Fitting a nanobody to a helical face of an Hpt domain

A surface that mixes charged and hydrophobic groups poses a double problem for a binder. Nonpolar side chains must be covered closely enough to exclude water, while charges that lose their water need polar partners in return. The site considered here, on the Hpt domain-containing protein from Neorhodopirellula lusitana, is such a surface, with helices presenting leucines and methionines alongside glutamates, histidines, lysines and arginines. None of the binders has been made or assayed; all structures and binding effects are predictions.

The target sequence is: MTDEMVQRFSVALARLAGDEDLLIAMATMVTDDAPEVIVRLEQQLEQTEMEEAAASAHKLKGMLSTFETDSPVAELEEVVHAARGGNSRQASESFQACRAPIHELLREIAALKN

The starting nanobody sequence is: EVQLQESGGGLVQAGGSLRLSCAASGRTDSISSMGWFRQAPGKEREFVAEINLANGRTYYADSVKGRFTISRDNAKNTVYLQMNSLKPEDTAVYYCAAELIDFSFDYYWGQGTQVTVSS

Here is the predicted structure of the unmutated complex.
Amino acid sequence: MTDEMVQRFSVALARLAGDEDLLIAMATMVTDDAPEVIVRLEQQLEQTEMEEAAASAHKLKGMLSTFETDSPVAELEEVVHAARGGNSRQASESFQACRAPIHELLREIAALKN
Amino acid sequence: EVQLQESGGGLVQAGGSLRLSCAASGRTDSISSMGWFRQAPGKEREFVAEINLANGRTYYADSVKGRFTISRDNAKNTVYLQMNSLKPEDTAVYYCAAELIDFSFDYYWGQGTQVTVSS
Repeated sequence: MTDEMVQRFSVALARLAGDEDLLIAMATMVTDDAPEVIVRLEQQLEQTEMEEAAASAHKLKGMLSTFETDSPVAELEEVVHAARGGNSRQASESFQACRAPIHELLREIAALKN
Repeated sequence: EVQLQESGGGLVQAGGSLRLSCAASGRTDSISSMGWFRQAPGKEREFVAEINLANGRTYYADSVKGRFTISRDNAKNTVYLQMNSLKPEDTAVYYCAAELIDFSFDYYWGQGTQVTVSS
């Protein structure tokens, strides 16, 4: 890992006791799986399937929380709870607000694989 | 890895109050949020309340808003659910749940405590 990567993911790496190979293995799993979860979440929000959307948003939050616990991952918590409350407009708006930053985070995570 | 122990359940008349407690032990430094779910006889488990331990934000199911309050004591890794204005439909087993920043991506669950609200 480069010095920039170590700085960017220093908290995540510390939680793994400095195990860079494990962080890279987790990055592989997350970058392989997260895009499908995002597509499923977007479809569930569009079709107002709020119970399913809450589950998908929670799964996405869990996957990304290994690497980042602040923004944009923290905003997924708002998506989860808006969906649990049946507030489809708020759930969709909350996800749209963090969608682009989540894809940027995924690109940063994917860079660990090189 | 994490153990959750609930307490404070019991029998109470409608309109009454109970306070549930959930104490976490084990790898508590990895817990990101704690909360409560409940399951009534013949029904699916449902969300009740949750608190984010990093920022203190709280969330409630619509059916309990204004009546239930979740709070925390991070020094003891304990969360509380103050349940006021209890109704017979609040009768359920209440489960403490913890969300960890680890590889599981799942809730860790307590064993549950029975709350019975009689009319």

Residues are numbered sequentially along each chain, without an antibody numbering scheme. In the starting model, the binder's CDR2 region meets target Glu77, Glu78, His81 and Arg84, while its CDR3 loop reaches from target His58 and Lys61 across to Leu16 and Met26. Each trial edits the best design so far, called the baseline, and is judged against it.

Trial 1 puts aspartate in place of binder Asn52, lysine in place of Arg57 and glutamate in place of Tyr59, and is predicted to be strongly deleterious. The original residues hydrogen-bond or pair with target Glu77 and Glu78. The variant cannot be placed reliably, but two new carboxylates facing these glutamates would plausibly be repelled.

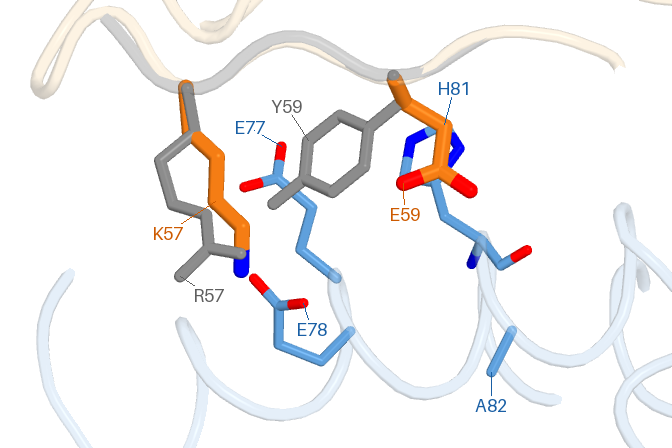
Glutamate in place of Tyr59 and lysine in place of Arg57 are overlaid on the baseline pose, with old side chains gray, new ones orange, and target Glu77, Glu78 and His81 blue. Here and below, any dashes link polar atoms that lie close in one sampled model; only those that persist from model to model count as bonds in the text.

With glutamate in place of Arg57, arginine in place of Tyr59 and isoleucine in place of Phe105, the nanobody of trial 2 is expected to be a much weaker binder. No dependable model of the complex emerges. Reversing the charge at position 57 presumably turns a salt bridge with target Glu78 into a repulsion, although the loss of either aromatic ring may also matter.

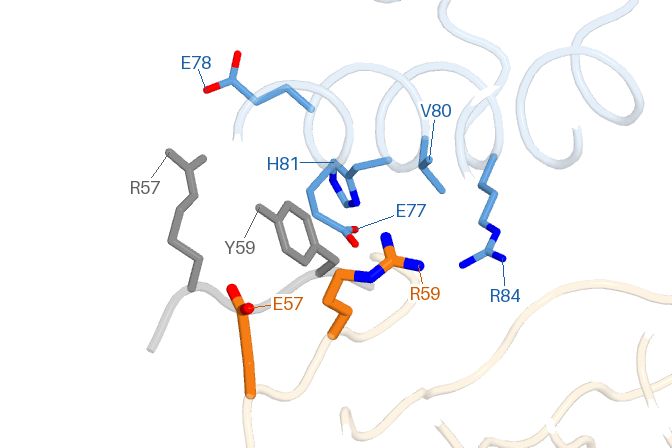
Arginine in place of Tyr59 and glutamate in place of Arg57 appear with target Glu77, Glu78, His81 and Arg84.

Trial 3 combines histidine in place of binder Asn52, asparagine in place of Tyr59 and glutamate in place of Ile101. Predicted binding falls sharply, and the binding geometry is uncertain. The shorter asparagine may fail to reach target Glu77 and Glu78, and any attraction between the new glutamate and target Arg15, against which Ile101 rests, appears insufficient to compensate.

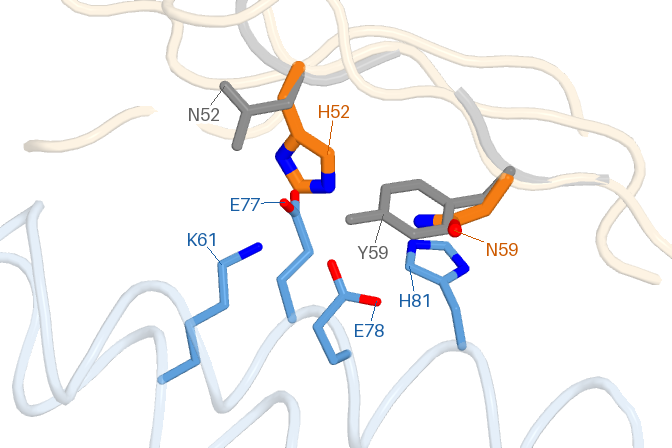
Asparagine in place of Tyr59 and histidine in place of Asn52 are superimposed on the baseline pose beside target Lys61, Glu77, Glu78 and His81.

Trial 4 makes one edit, aspartate in place of binder Glu99, which is predicted to be beneficial. Like the glutamate, Asp99 lies against target His58, hydrogen-bonds to it and forms a salt bridge with Lys61. Elsewhere, binder Tyr59 stops packing against target Glu78. These contacts do not explain the gain, though a shorter side chain may lose less freedom on binding. Asp99 is carried into the baseline.

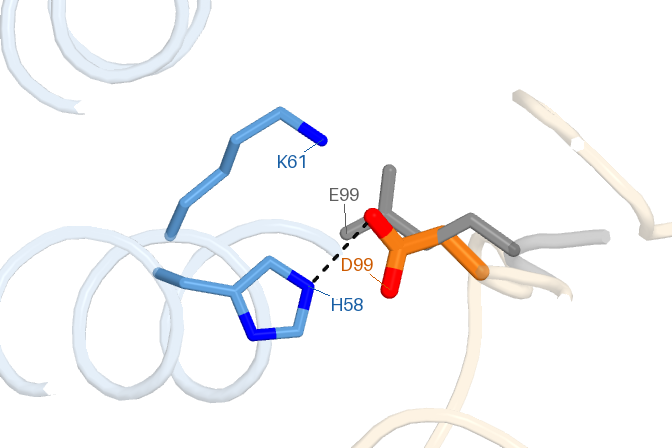
Aspartate in place of Glu99 is shown with target His58 and Lys61.

In trial 5, phenylalanine in place of binder Arg27, glycine in place of Asp99 and leucine in place of Ile101 are expected to give a far weaker binder. Its position on the target is unresolved. Arg27 has no lasting contact to lose, whereas glycine removes the carboxylate that engages target His58 and Lys61, a likely but unproven cause.

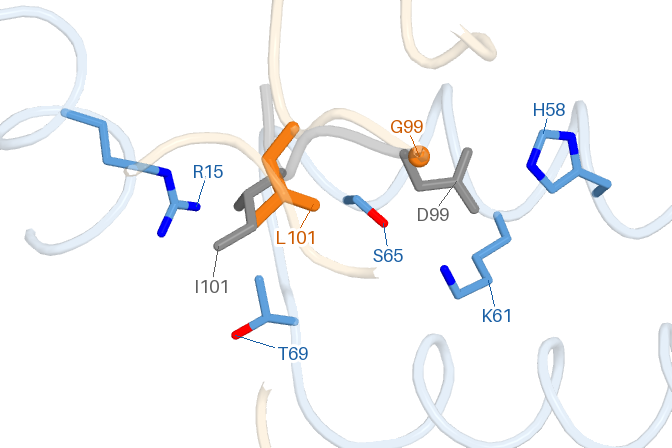
Leucine in place of Ile101 and glycine in place of Asp99 are overlaid on the baseline pose near target Arg15, His58 and Lys61.

Trial 6 introduces tryptophan in place of binder Tyr59, proline in place of Phe105 and serine in place of Tyr107. The set is predicted to be deleterious. Trp59 still covers target Glu77 and His81 but lacks the tyrosine's hydrogen bonds. Pro105 touches target Lys59 instead of Gly62 and Met63, while Ser107 only grazes target His58 and loses the bond to Arg84. New contacts from binder Phe103 to target Met29 and Val30 apparently do not offset these losses.

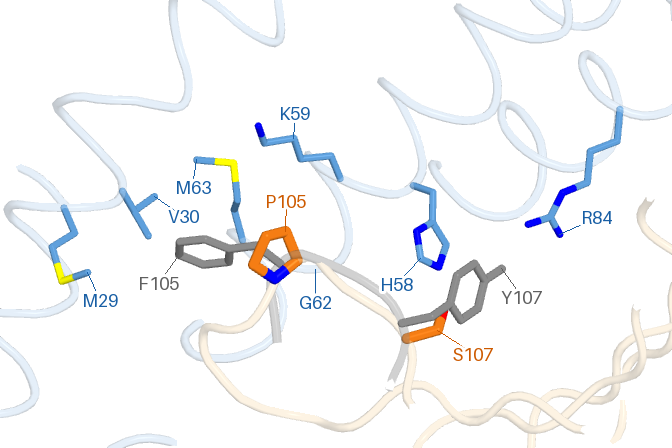
Proline in place of Phe105 and serine in place of Tyr107 are drawn with target His58, Lys59, Gly62, Met63 and Arg84.

For trial 7, the nanobody takes tyrosine in place of Ser32, glutamate in place of Asp99 and tyrosine in place of Ile101, and is expected to bind much more weakly. Tyr32 gains contacts with target Lys61 and Thr69, and Tyr101 reaches Thr69 while retaining Arg15. However, binder Tyr59 loses its hydrogen bond to target Glu77, and the favorable edit at position 99 is undone. The two new rings may also crowd each other.

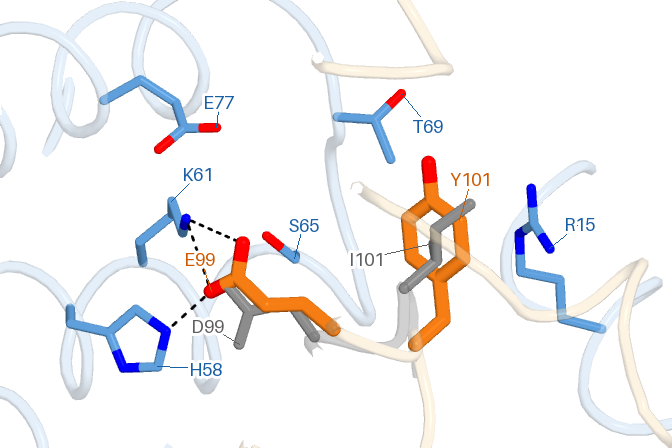
Tyrosine in place of Ile101 and glutamate in place of Asp99 appear among target Arg15, His58, Lys61 and Thr69.

Trial 8 places aspartate at binder Ser32, serine in place of Asn52 and valine in place of Phe103, with a large predicted loss of binding. No trustworthy pose is found. Valine probably cannot span target Leu16 and Met26 as the phenyl ring does, and serine may miss the asparagine's hydrogen bond to target Glu77.

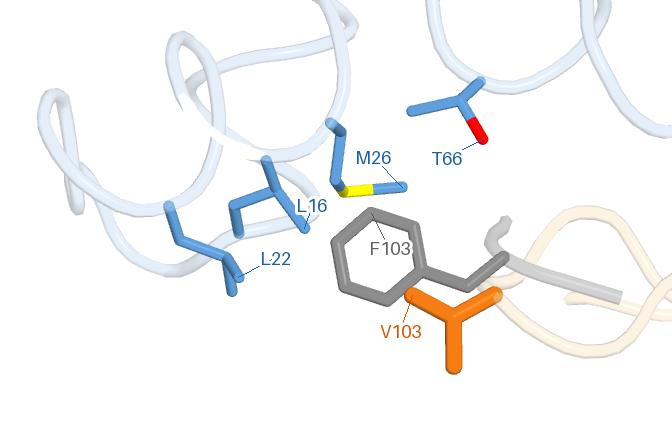
Valine in place of Phe103 is shown with target Leu16, Leu22, Met26 and Thr66.

Leucine in place of binder Glu50, aspartate in place of Tyr59 and valine in place of Phe103 make up trial 9, which is predicted to be highly deleterious. Without a settled pose, the explanation rests on the old contacts. Leucine cannot reproduce the salt bridge to target Arg84 or the hydrogen bond to His81, aspartate brings negative charge toward the target's glutamates, and valine offers less nonpolar surface.

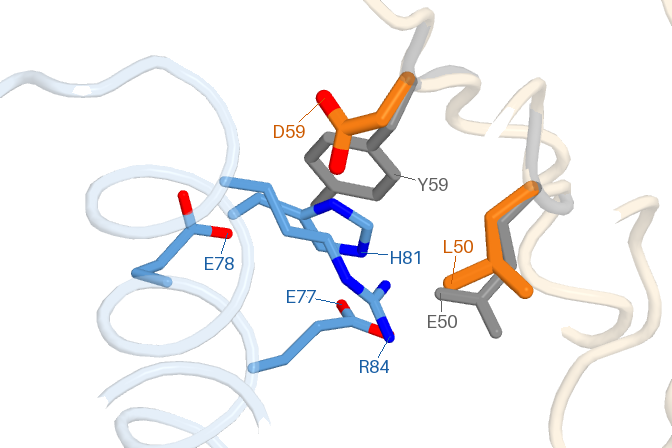
Aspartate in place of Tyr59 and leucine in place of Glu50 are superimposed on the baseline pose with target Glu77, Glu78, His81 and Arg84.

Trial 10 puts leucine in place of binder Ser30, tyrosine in place of Ile101 and glycine in place of Phe105. The result is expected to be a much stronger binder. Leu30 meets target Arg15, where serine had no stable partner, and Tyr101 extends its position's contacts from target Arg15 to Ser65, Thr66 and Thr69. Gly105 gives up packing against target Gly62 and Met63 but hydrogen-bonds to His58 through its backbone. Binder Phe103 also gains target Leu23 and Val30, suggesting that the loop settles more closely. All three edits join Asp99 in the baseline.

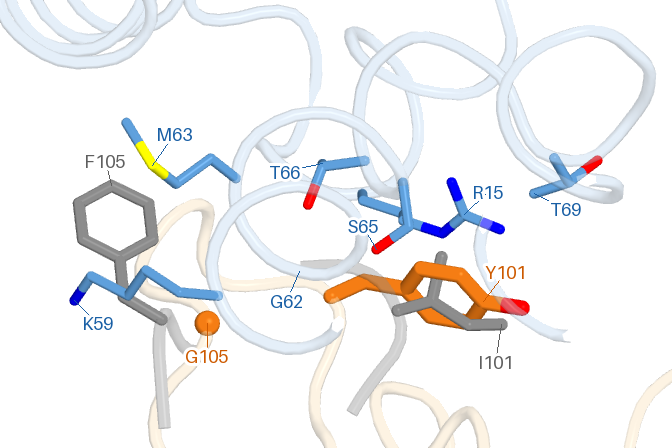
Tyrosine in place of Ile101 and glycine in place of Phe105 are drawn with target Arg15, Gly62, Met63, Ser65, Thr66 and Thr69.

Trial 11 restores phenylalanine in place of binder Gly105, and this reversal is predicted to be strongly deleterious. The ring contacts target Lys59 and Met63, but the backbone bond to His58 disappears. Along the loop, Tyr101 loses target Thr66, Phe103 loses target Leu23, and Ser104 loses its backbone bond to target Lys59. This isolated edit shows that glycine matters in the present baseline, probably because it lets its neighbors seat themselves.

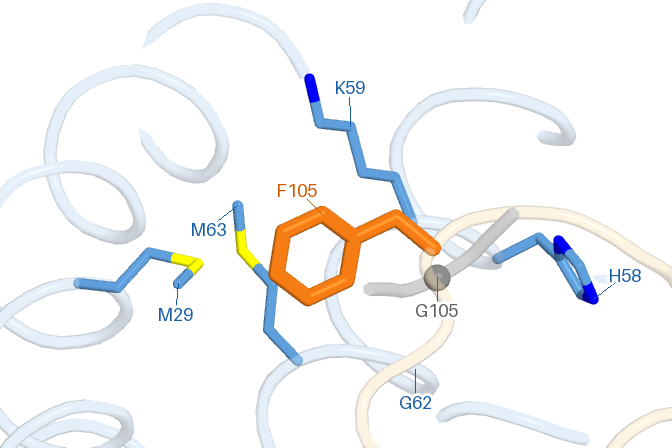
Phenylalanine in place of Gly105 appears beside target His58, Lys59, Gly62 and Met63.

In trial 12, the nanobody carries glycine in place of Asn55 and phenylalanine in place of both Tyr101 and Gly105. It is expected to be a far weaker binder. Asn55 has only a marginal contact with target Glu77 to lose. Phe105 rests on target Gly62 and Met63, but Phe101 misses target Thr66, binder Asp102 loses its backbone bond to that threonine, and binder Phe103 shifts from target Leu16 and Leu23 toward Leu22 and Met29. Because Phe105 is costly alone, the effect of removing the tyrosine hydroxyl remains unclear.

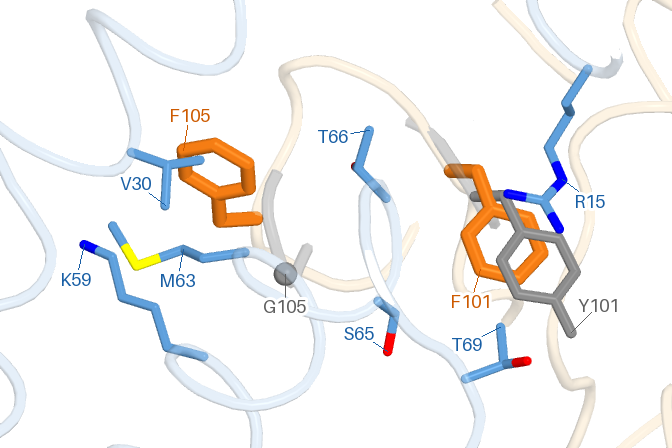
Phenylalanines in place of Tyr101 and Gly105 are shown with target Arg15, Lys59, Met63, Ser65, Thr66 and Thr69.

Trial 13 brings valine in place of binder Leu30, lysine in place of Asp99 and glutamate in place of Tyr107. Computed binding drops steeply, and no reliable arrangement is obtained. Lysine would set a positive charge against target Lys61, while glutamate removes a ring that lies on target His58 and hydrogen-bonds to both His58 and Arg84. Either could contribute.

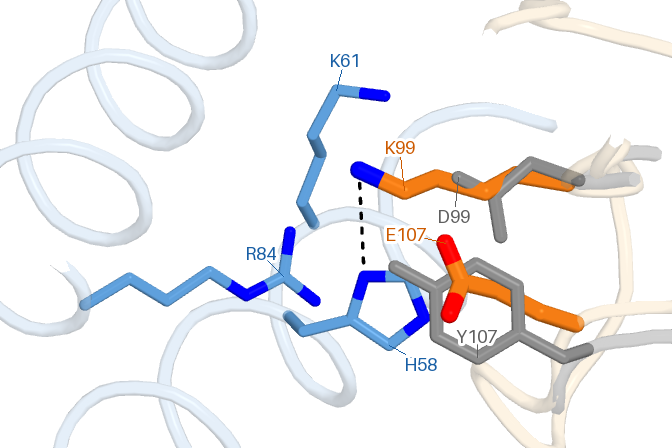
Lysine in place of Asp99 and glutamate in place of Tyr107 are drawn with target His58, Lys61 and Arg84.

Valine in place of binder Tyr59, the sole edit of trial 14, is predicted to be deleterious. Valine keeps contact with target His81 but gives up the packing against Glu77 and the hydrogen bonds to Glu77 and Glu78. Phe47 of the binder framework also parts from His81. The position seems to need the reach and hydroxyl group of tyrosine.

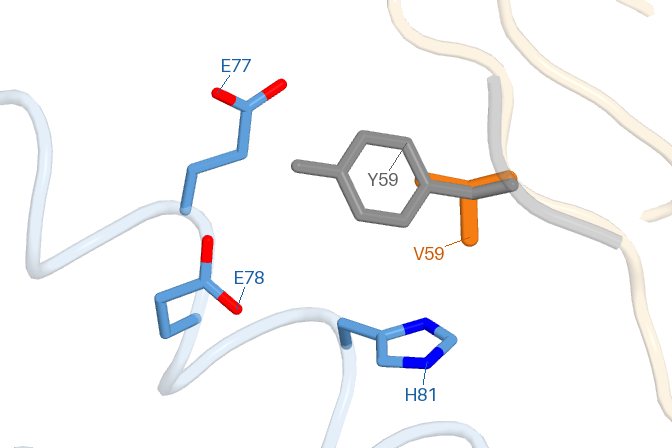
Valine in place of Tyr59 appears with target Glu77, Glu78 and His81.

Trial 15 combines asparagine in place of binder Phe103, glycine in place of Ser104 and serine in place of Tyr107, and a much weaker binder is expected. Phe103 sits among target Leu16, Leu23, Met26, Val30, Thr66 and Phe67, whereas the small, polar asparagine finds no lasting contact. Gly104 loses the backbone bond to target Lys59, and Ser107 merely brushes target His58. Vacating the hydrophobic patch is probably a major cost, though it is not separated from the others.

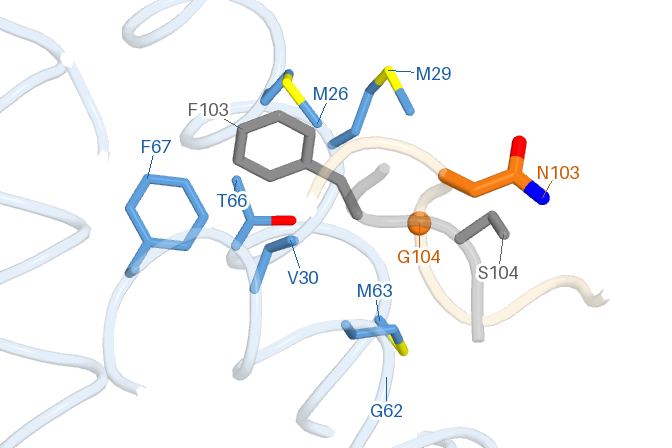
Asparagine in place of Phe103 and glycine in place of Ser104 are shown with target Met26, Val30, Met63, Thr66 and Phe67.

Trial 16 tests lysine in place of binder Tyr101, an edit predicted to be severely deleterious. The lysine still lies along target Arg15 and Thr69, but it leaves Ser65 and Thr66 and brings its positive charge near the arginine. Binder Asp102 loses its backbone bond to target Thr66, and binder Phe103 trades target Leu16 and Leu23 for Met29. Repulsion and a displaced loop both seem to contribute.

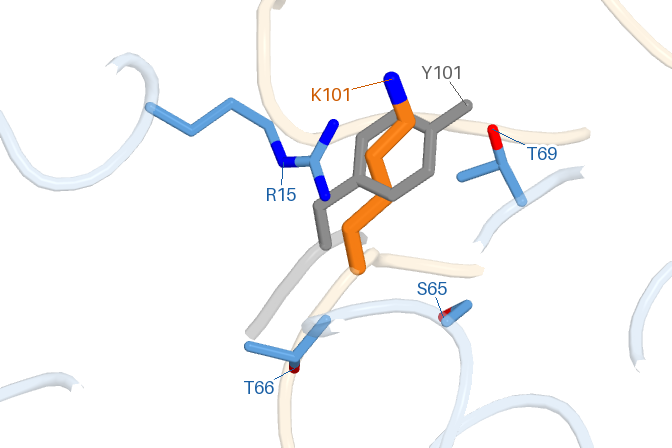
Lysine in place of Tyr101 is drawn with target Arg15, Ser65, Thr66 and Thr69.

With serine in place of Asn55, lysine in place of Thr58 and isoleucine in place of Tyr101, the nanobody of trial 17 is expected to be a weaker binder. Neither new CDR2 residue engages the target consistently. Ile101 keeps target Arg15, Ser65 and Thr69 but not Thr66, and binder Asp102 and Phe103 change contacts as they do with lysine at 101. The milder penalty may reflect the absence of a charge beside Arg15.

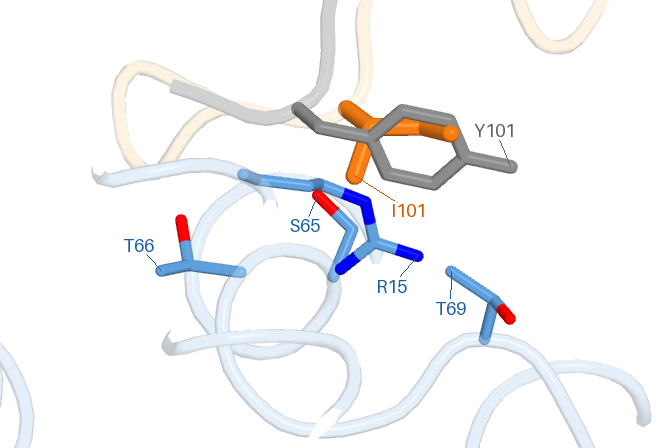
Isoleucine in place of Tyr101 appears with target Arg15, Ser65, Thr66 and Thr69.

Trial 18 puts glycine in place of binder Asn52, asparagine in place of Phe103 and glycine in place of Ser104. Together they are predicted to be strongly deleterious. Gly52 abandons target Glu77, Asn103 again leaves the hydrophobic patch, and Gly104 only skims the surface. A backbone bond to target Thr66 passes from binder Asp102 to Tyr101, apparently without making up the difference.

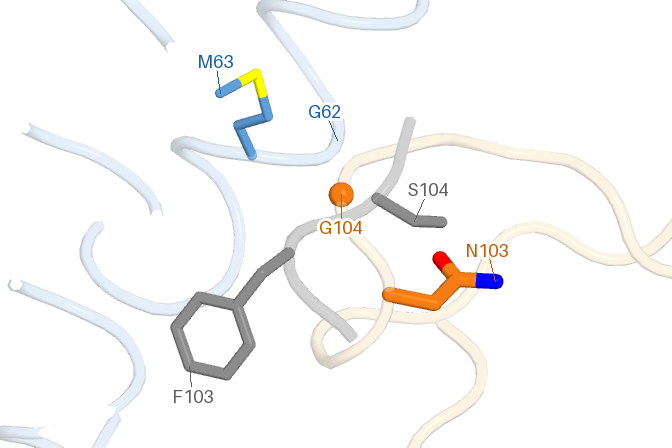
Asparagine in place of Phe103 and glycine in place of Ser104 are shown near target Gly62 and Met63, with the baseline binder overlaid on the new pose.

The best design overall is that of trial 10, which carries Leu30, Asp99, Tyr101 and Gly105. Its interface is modelled with confidence, and it is expected to be a much stronger binder than the starting nanobody.

Its sequence is: EVQLQESGGGLVQAGGSLRLSCAASGRTDLISSMGWFRQAPGKEREFVAEINLANGRTYYADSVKGRFTISRDNAKNTVYLQMNSLKPEDTAVYYCAADLYDFSGDYYWGQGTQVTVSS

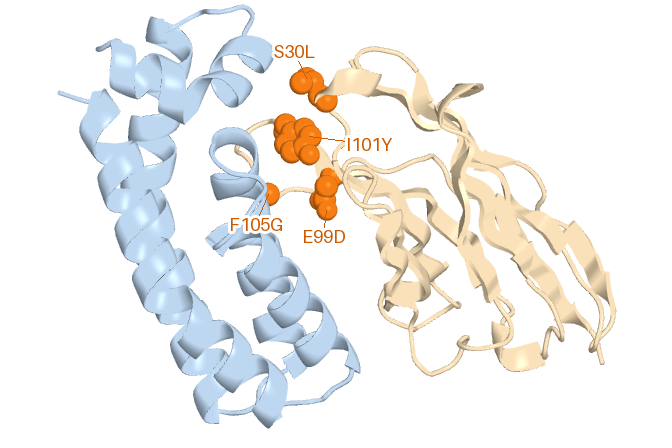
The whole final complex is shown with the target pale blue, the binder pale orange and the side chains that differ from the start as orange spheres.

The predictions favor a binder whose CDR3 lies close against the helices. They prefer a large nonpolar ring at 103 for the patch around target Leu16, Leu23 and Met26, and glycine at 105, which appears to make room for backbone bonds to target His58 and Lys59. Alongside that glycine, tyrosine at 101 is favored for spanning target Arg15, Ser65, Thr66 and Thr69. Position 99 is best served by a short carboxylate facing target His58 and Lys61, and position 59 by a tyrosine bonding to target Glu77 and Glu78. Binder Glu50, Asn52, Arg57 and Tyr107 supply further polar partners and Leu30 adds packing, although these residues, like Phe103, are only ever edited in combination.

The predictions disfavor acidic residues at 52, 57 or 59, positive charges at 99 or 101, small replacements for the rings at 59, 103 and 107, and a bulky ring at 105. On this surface, a side chain's own contacts appear to be worth having only if they leave those of its neighbors intact.